# Editing a minibinder against a Salmonella flagellin repressor

The starting design was an 85-residue minibinder that met its target, the repressor of the phase 1 flagellin gene from Salmonella abony, mainly through its first and fifth strands.

Target sequence: MECMAVNDISYGREAEIWPRDYSMLARRVQFLRFNDIPVRLVSNNARIIIGYIAKFNPRENLILASDKPKGNKRIEVKLESLAILEELSGNDAFNLSLVPTDEFNLQQYTPSRRDYFSICNKCYKQGVGIKIYMKYGQVLTGKTTGVNACQVGVRTSNGNHMQVMFDWVSRITSSDYAE

Starting binder sequence: SDDDLTEQNVPVDISKSKFEAGKKYKITVTFKVTDENGKEKIQEKEKTVTSTPDQREYEFGVLAPLKIGTIVTVRIAKYEVERLD

Folding the sequences together gives this model.
Amino acid sequence: MECMAVNDISYGREAEIWPRDYSMLARRVQFLRFNDIPVRLVSNNARIIIGYIAKFNPRENLILASDKPKGNKRIEVKLESLAILEELSGNDAFNLSLVPTDEFNLQQYTPSRRDYFSICNKCYKQGVGIKIYMKYGQVLTGKTTGVNACQVGVRTSNGNHMQVMFDWVSRITSSDYAE
Amino acid sequence: SDDDLTEQNVPVDISKSKFEAGKKYKITVTFKVTDENGKEKIQEKEKTVTSTPDQREYEFGVLAPLKIGTIVTVRIAKYEVERLD
């Protein structure tokens, strides 16, 4: 699937008009909600939110129940602010490495979502792991499980599956990550 | 309250450029854990390591409410790497 990121030089207007495709996310969300599998979400400002998916509006937001499946304590997460969705299917170990501030923002250029799609797809075909640097100073390493124009699925060494949104990625490299 | 906090093994990725291979270092990391109300807890953790060419991640025990119902931010406020030899 191709990335719909056009007008990379359009400051402010890109934030309002560039299309986002949440279809890949939607399929995982439906599975997770139906099976009462909890998730760990990371927002674009590094805020961590843990709960059960209660509702999903593919044009706007995810609603979490933060007490129990179908619970009444609700938290809204806007999709455009969502950086990572991690499925907590039996392992709740912290999967993301924190990076000291002087380690990120070293790139001389801003890669496009198409560039991220290309490297993720290449690594998937080659069976090579990837290392993903988030704009807010976290890093993850794992094997790709799928990719589209807007996101990549990643499985880390603890076995948990993540969806990583390209909008909040600053760099992706190949990795010698072992299986 | 404090009953919601558990010790989490939080990995920290520190650049190889901070280390000479085979040398001993004290790594001190100051963590900031911020809850949903903006209440901050500062935690200073340290460990002594001998640097190896492939070691990039160092785990620290951080008290944080990383469980169902949690809304939290975990960040590094500062860090120091001190050569011991």

On the binder's first strand, Pro11 and Asp13 made backbone hydrogen bonds with target Leu98, and Asp13 formed a salt bridge with target Lys131. On the fifth, Gly69, Thr70 and Val72 paired with the target backbone around Ile48 and Ile50. Binder Val10, Leu66 and Ile76 covered hydrophobic target residues, including Phe94, Leu98 and Pro100.

Binding was never measured; every structure and outcome here came from a predictive model. Each step was made on, and compared with, the best design so far, called the incumbent.

## The paired strands and their surroundings

In step 1, swapping in Q8N left the binder a stronger predicted partner for the target, and it became the incumbent. Neither glutamine nor the shorter asparagine made a lasting target contact from this first-strand position. Elsewhere, binder Ile68 settled against target Ile50, but the contacts offered no direct explanation for the gain.

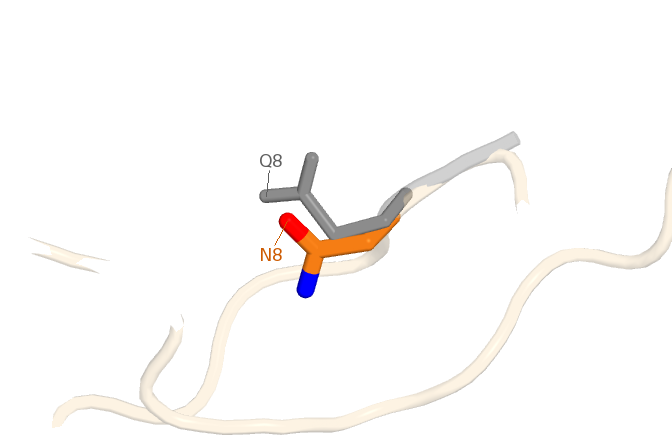
The Q8N site, with the old side chain in gray and the new one in orange; target residues, blue in these close-ups, are too distant to appear here. Here and below, any dashes link polar atoms that lie close in one sampled model; the text goes by what most predictions agree on, which may be fewer bonds.

Carrying V72Y in step 2, the binder was predicted to attach far less firmly. This fifth-strand position kept its backbone bond to target Ile48, and the new ring leaned on that residue. However, the binder shifted, and its Val10 lost hold of target Phe94 and Leu98. Tyrosine may have been hard to accommodate without disturbing the other strand.

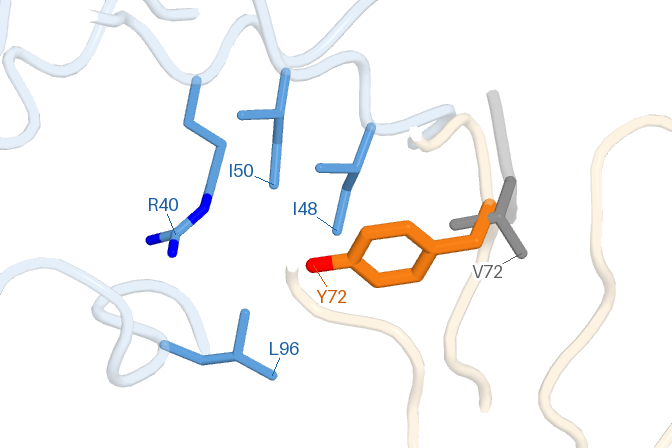
V72Y beside target Arg40, Ile48, Ile50 and Leu96.

Step 3 combined S15P, A21D, E57D and R75P, and the prediction read as probably a worse binder. Binder loop positions 15 and 21 had no stable target contact before or after, and Asp57 preserved the fourth strand's hydrogen bond to target Ser97. Binder Pro75 traded arginine's hydrogen bond with the backbone of target Asn45 for contact with Phe94 and Leu98, while binder Gly69 lost its bond to target Ile50. Proline often distorts strands, but the loss could not be assigned to one edit.

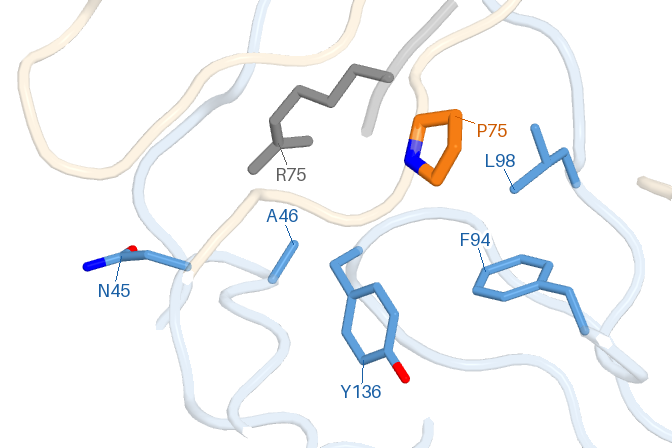
R75P among target Asn45, Ala46, Phe94, Leu98 and Tyr136.

Once I71V was made in step 4, the modelled binder gripped about as tightly as the incumbent, which kept Ile71. Valine, one carbon smaller, still reached target Arg47, Ile49 and Ile75 from the fifth strand. Both side chains are branched and suit strands, which may explain the tolerance.

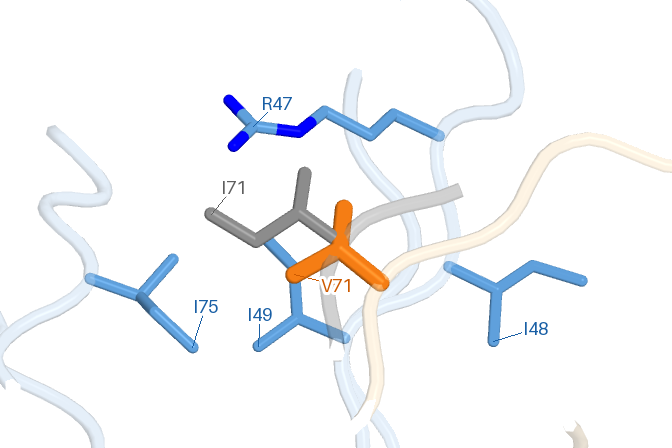
I71V with target Arg47, Ile48, Ile49 and Ile75.

The bottom line on V72F, step 5, was that predicted binding was essentially unaffected, so valine stayed. Like tyrosine, phenylalanine retained the backbone bond to target Ile48 and laid its ring against that residue. The two rings differ only by a hydroxyl, suggesting that tyrosine's polar tip or extra length had suited this hydrophobic spot poorly.

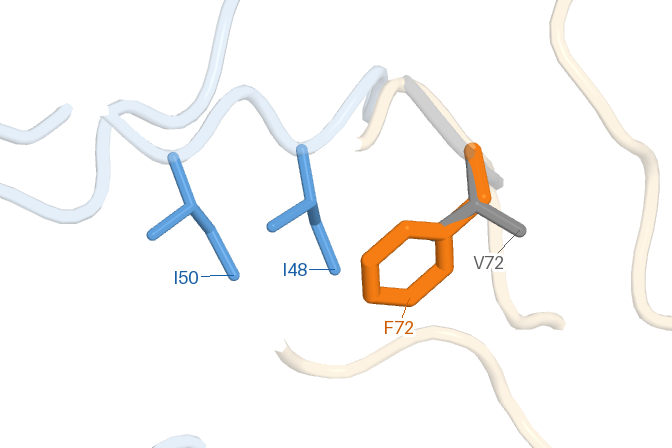
V72F next to target Ile48 and Ile50.

Step 6 swapped in S15P alone and produced a weaker binder in the model. Serine had made no persistent contact from this loop, whereas proline rested against target Glu103. Nearby, binder Val12 came away from target Pro100. Proline restricts the backbone and may have held the loop in a less suitable shape, which could also have contributed to step 3.

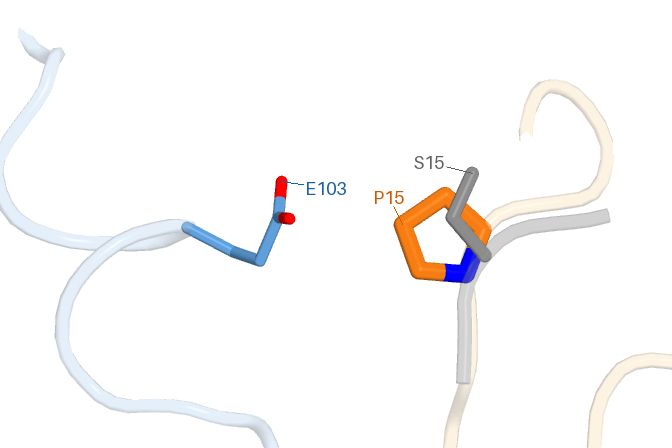
S15P near target Glu103.

With G69Y, V72A, V74Y and R75F together in step 7, the binder was expected to attach far less firmly. The original fifth-strand residues had supplied hydrogen bonds to target Asn45, Ile48, Ile50 and Ser66, plus a glancing contact with Leu98. The edited binder could not be placed reliably, so no new contacts could be read. Three added rings may have crowded the strand, although their separate effects remained unknown.

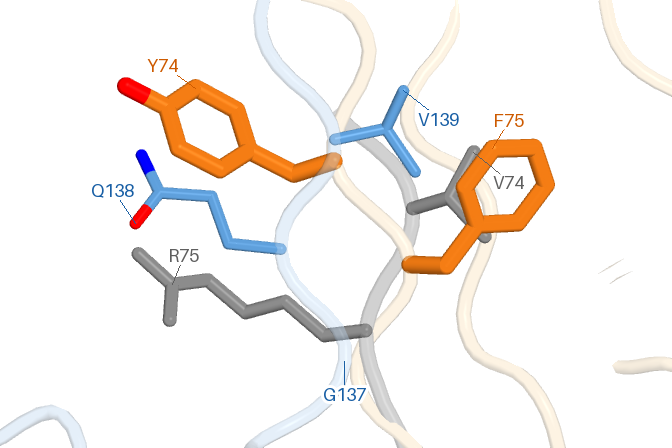
R75F and V74Y near target Gly137, Gln138 and Val139, with the old binder superimposed on the new pose.

## Backbone edges and the loop beside target Glu103

In step 8, P11T came out as probably a slightly better binder in the prediction, and it joined Q8N in the incumbent. Threonine kept proline's backbone bond to target Leu98 and its contact with Ser97, gave up contact with Phe94, and added a backbone bond to Leu96. Binder Asn9 also paired with target Leu96. Unlike proline, threonine has a backbone NH to donate, which plausibly let the strand pairing extend. Binder Phe31 and Glu57 lost their contacts with target Leu98 and Ser97, respectively, perhaps limiting the gain.

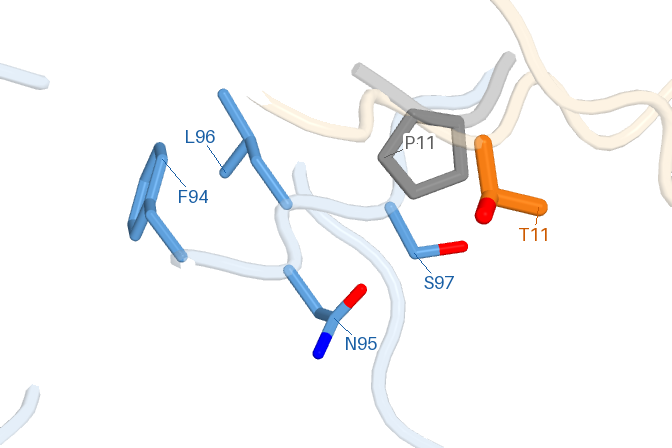
P11T alongside target Phe94, Asn95, Leu96 and Ser97.

Once V72Y was made on this new incumbent in step 9, the computed grip was looser. Tyrosine again kept the backbone bond and added side-chain contact with target Ile48, but binder Leu66 parted from target Ile48 and Ile50. Tyrosine had now been unfavorable in two backgrounds, though less severely in this one.

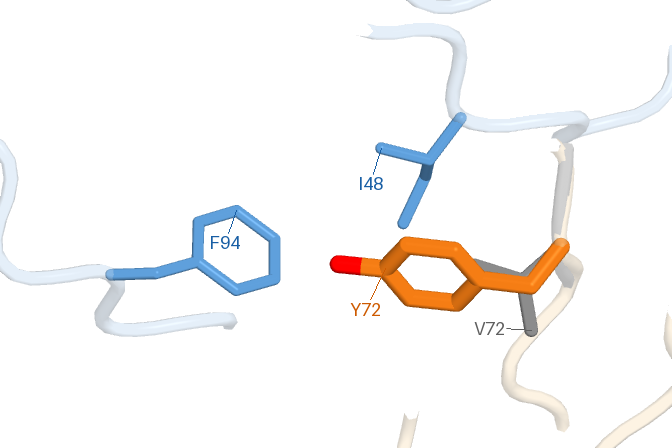
V72Y with target Ile48 and Phe94.

For S15A, step 10, the verdict was little change in predicted binding, and the edit was not kept. Serine had only grazed target Glu103; alanine sat against it and hydrogen-bonded to it through the binder's backbone. Binder Lys18 also gained a salt bridge with target Asp102. These additions brought no clear benefit, but the tolerance of alanine suggested that the trouble in step 6 had come from proline itself.

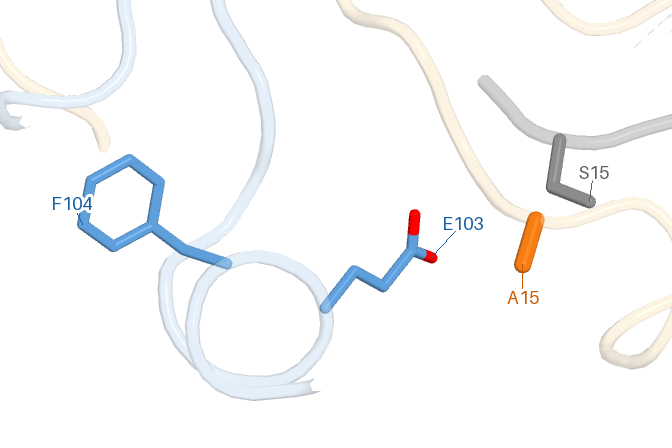
S15A beside target Glu103 and Phe104.

Introducing T11P, D13E, S15P and R75P in step 11 left a far weaker predicted binder. The replaced residues had bonded to the target backbone at Asn45, Leu96 and Leu98 and formed the salt bridge with Lys131. The new arrangement was too uncertain to say what survived. Three prolines, each lacking a backbone NH, were a plausible cause, and the effect of D13E could not be separated from theirs.

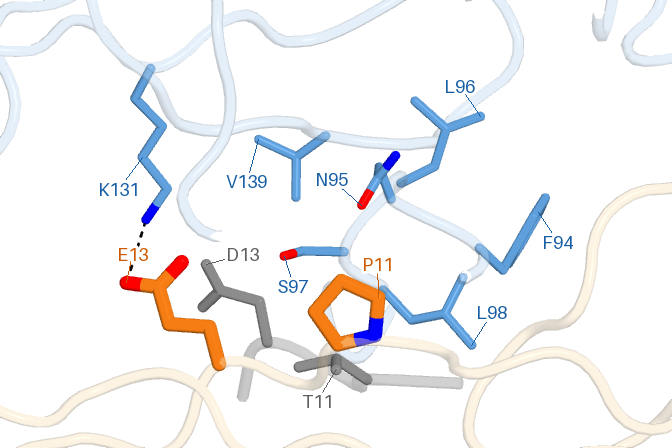
T11P and D13E with target Phe94 through Leu98, Lys131 and Val139.

## Charged positions in and around the interface

Carrying K24T in step 12, the binder attached with about equal firmness in the model, and the incumbent stood. Neither lysine nor threonine consistently reached the target from this second-strand position. Contacts came and went elsewhere, but the positive charge here appeared to matter little.

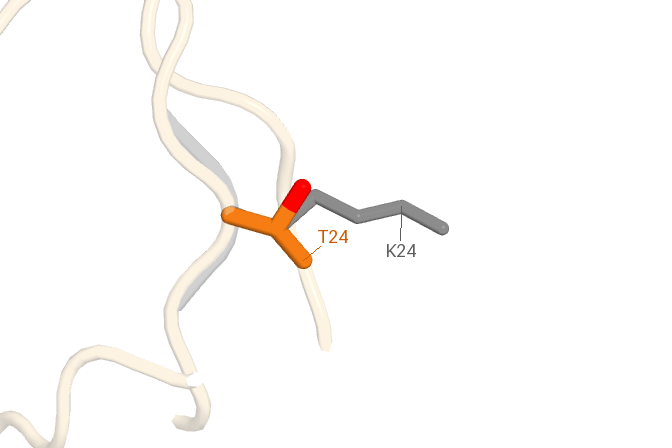
K24T, with the old binder overlaid on the new pose and no target residue near enough to show.

Step 13, R56W, was computed to be probably a neutral change and was set aside. Arginine in this binder loop had placed a positive charge close to target Lys131, also positive. Tryptophan removed that pairing but only brushed the lysine. The repulsion may have been mild, or its relief offset by a largely unused ring.

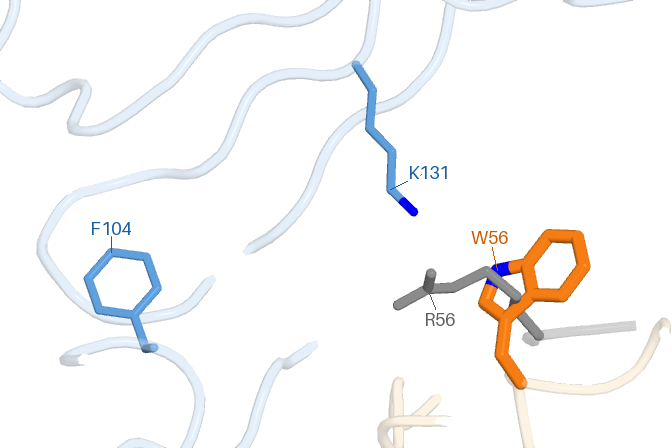
R56W near target Phe104 and Lys131.

Once D13E, I14L, S15A and I71E were made in step 14, the binder was predicted to grip far more tightly than the incumbent, and all four edits were carried forward. Binder Glu13 kept aspartate's backbone bond to target Leu98 and salt bridge with Lys131. One methylene longer, it also lay against target Val99, Phe104 and Tyr133, and hydrogen-bonded to that tyrosine. Binder Leu14 met target Pro100, where isoleucine had made no regular contact, while Ala15 merely skimmed target Phe104.

On the fifth strand, Glu71 exchanged isoleucine's hydrophobic contacts with target Ile49 and Ile75 for packing and a salt bridge with Arg47. Binder Glu57 also gained a salt bridge with target Lys131. Better reach and charge matching were likely contributors, but only S15A had been tried alone, with little effect, so no single edit could take the credit.

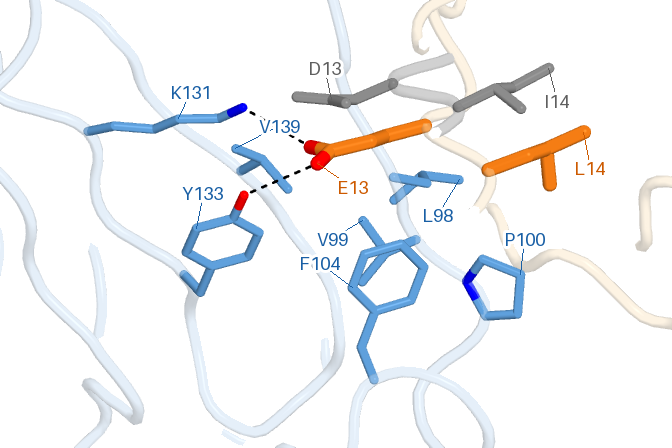
D13E and I14L among target Leu98, Val99, Pro100, Phe104, Lys131, Tyr133 and Val139.

## Along the target from Phe94 to Pro100

The bottom line on N8L, step 15, was about the same predicted binding, so Asn8 remained. Asparagine had lightly touched target Phe94, whereas leucine nestled against both Phe94 and Leu96. That hydrophobic match may have been cancelled by losses elsewhere, including binder Glu13's packing against target Tyr133 and binder Glu57's salt bridge.

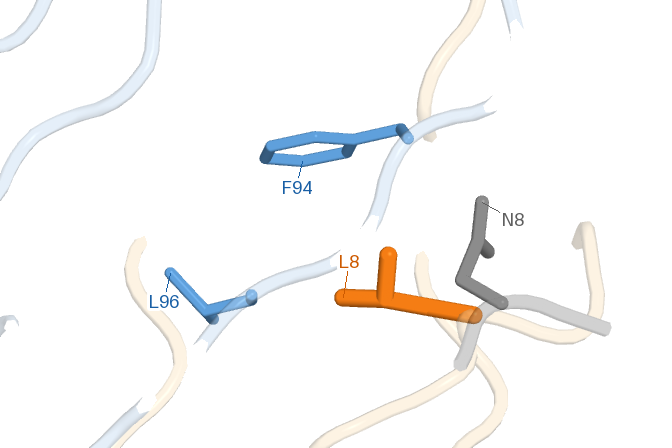
N8L beside target Phe94 and Leu96.

Swapping in T11P in step 16 left the binder weaker in the prediction. Proline retained the contact with target Ser97 and the backbone bond to Leu98, but neither it nor binder Asn9 still paired with target Leu96. This reversal of step 8 supported the inference that a free backbone NH at position 11 helped extend the pairing.

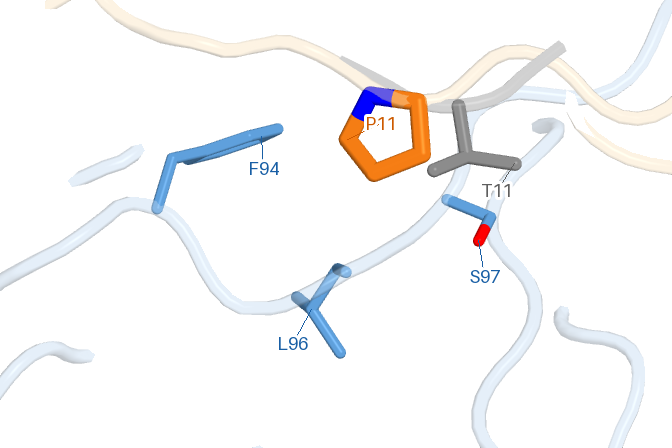
T11P with target Phe94, Leu96 and Ser97.

With N9H in step 17, the binder was expected to attach about as firmly as before, and the incumbent was unchanged. Histidine lost asparagine's hydrogen bond to target Asn95 but preserved the backbone bond to Leu96. At this first-strand position, the backbone seemed to count for more than the side chain.

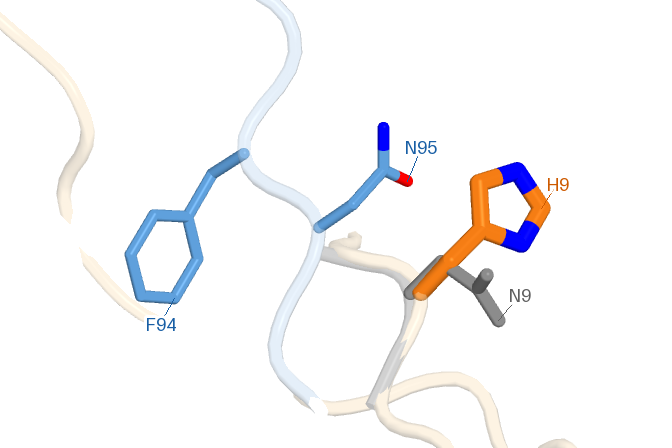
N9H next to target Phe94 and Asn95.

Step 18, L14Y, was modelled as probably a worse binder, and leucine stayed. Tyrosine still rested on target Pro100 from the loop, but binder Glu13 lost its packing against target Tyr133, and binder Glu57 and Glu71 lost their salt bridges. The larger ring may have altered how the binder sat, although its own contact did not explain the result.

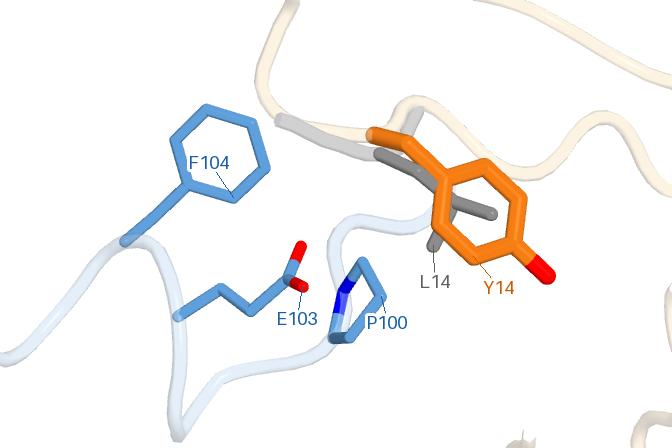
L14Y near target Pro100, Glu103 and Phe104.

## The interface as a whole

The best design was the one from step 14, carrying Q8N, P11T, D13E, I14L, S15A and I71E. It was predicted to bind far better than the starting design, and its interface was modelled with confidence.

Final binder sequence: SDDDLTENNVTVELAKSKFEAGKKYKITVTFKVTDENGKEKIQEKEKTVTSTPDQREYEFGVLAPLKIGTEVTVRIAKYEVERLD

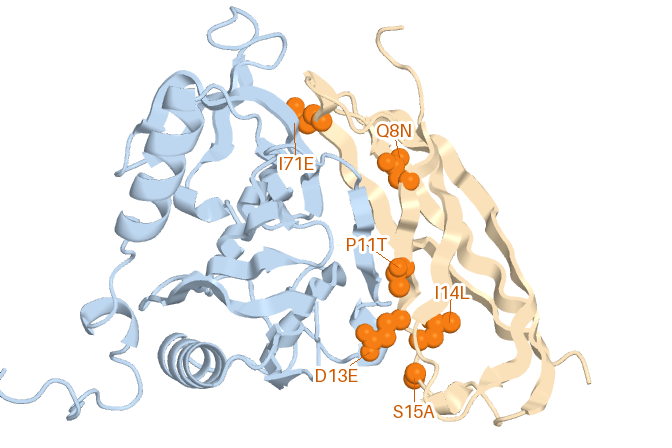
The whole final complex, with the target in pale blue, the binder in pale orange and the side chains that differ from the start as orange spheres.

The predictions favored a binder that paired its backbone with the target's along two strands: binder positions 9, 11 and 13 with target Leu96 and Leu98, and positions 69, 70 and 72 with target Ile48, Ile50 and Ser66. Threonine served better than proline at position 11, and valine or phenylalanine suited position 72. Around this pairing, the binder's aliphatic Val10, Leu14, Leu66, Ile68, Val74 and Ile76 covered hydrophobic target surface, including Ile48, Tyr52, Phe94, Leu96, Leu98 and Pro100.

The favored design also offered glutamates at positions 13 and 57 to target Lys131 and at position 71 to target Arg47, although their individual worth was never isolated. At binder position 8, asparagine did better than glutamine for no evident reason, and leucine did about as well as asparagine. The predictions argued against proline at binder positions 11 and 15, tyrosine at 14 and 72, and, on the weaker evidence of combined edits, proline or several new aromatic rings in the fifth strand.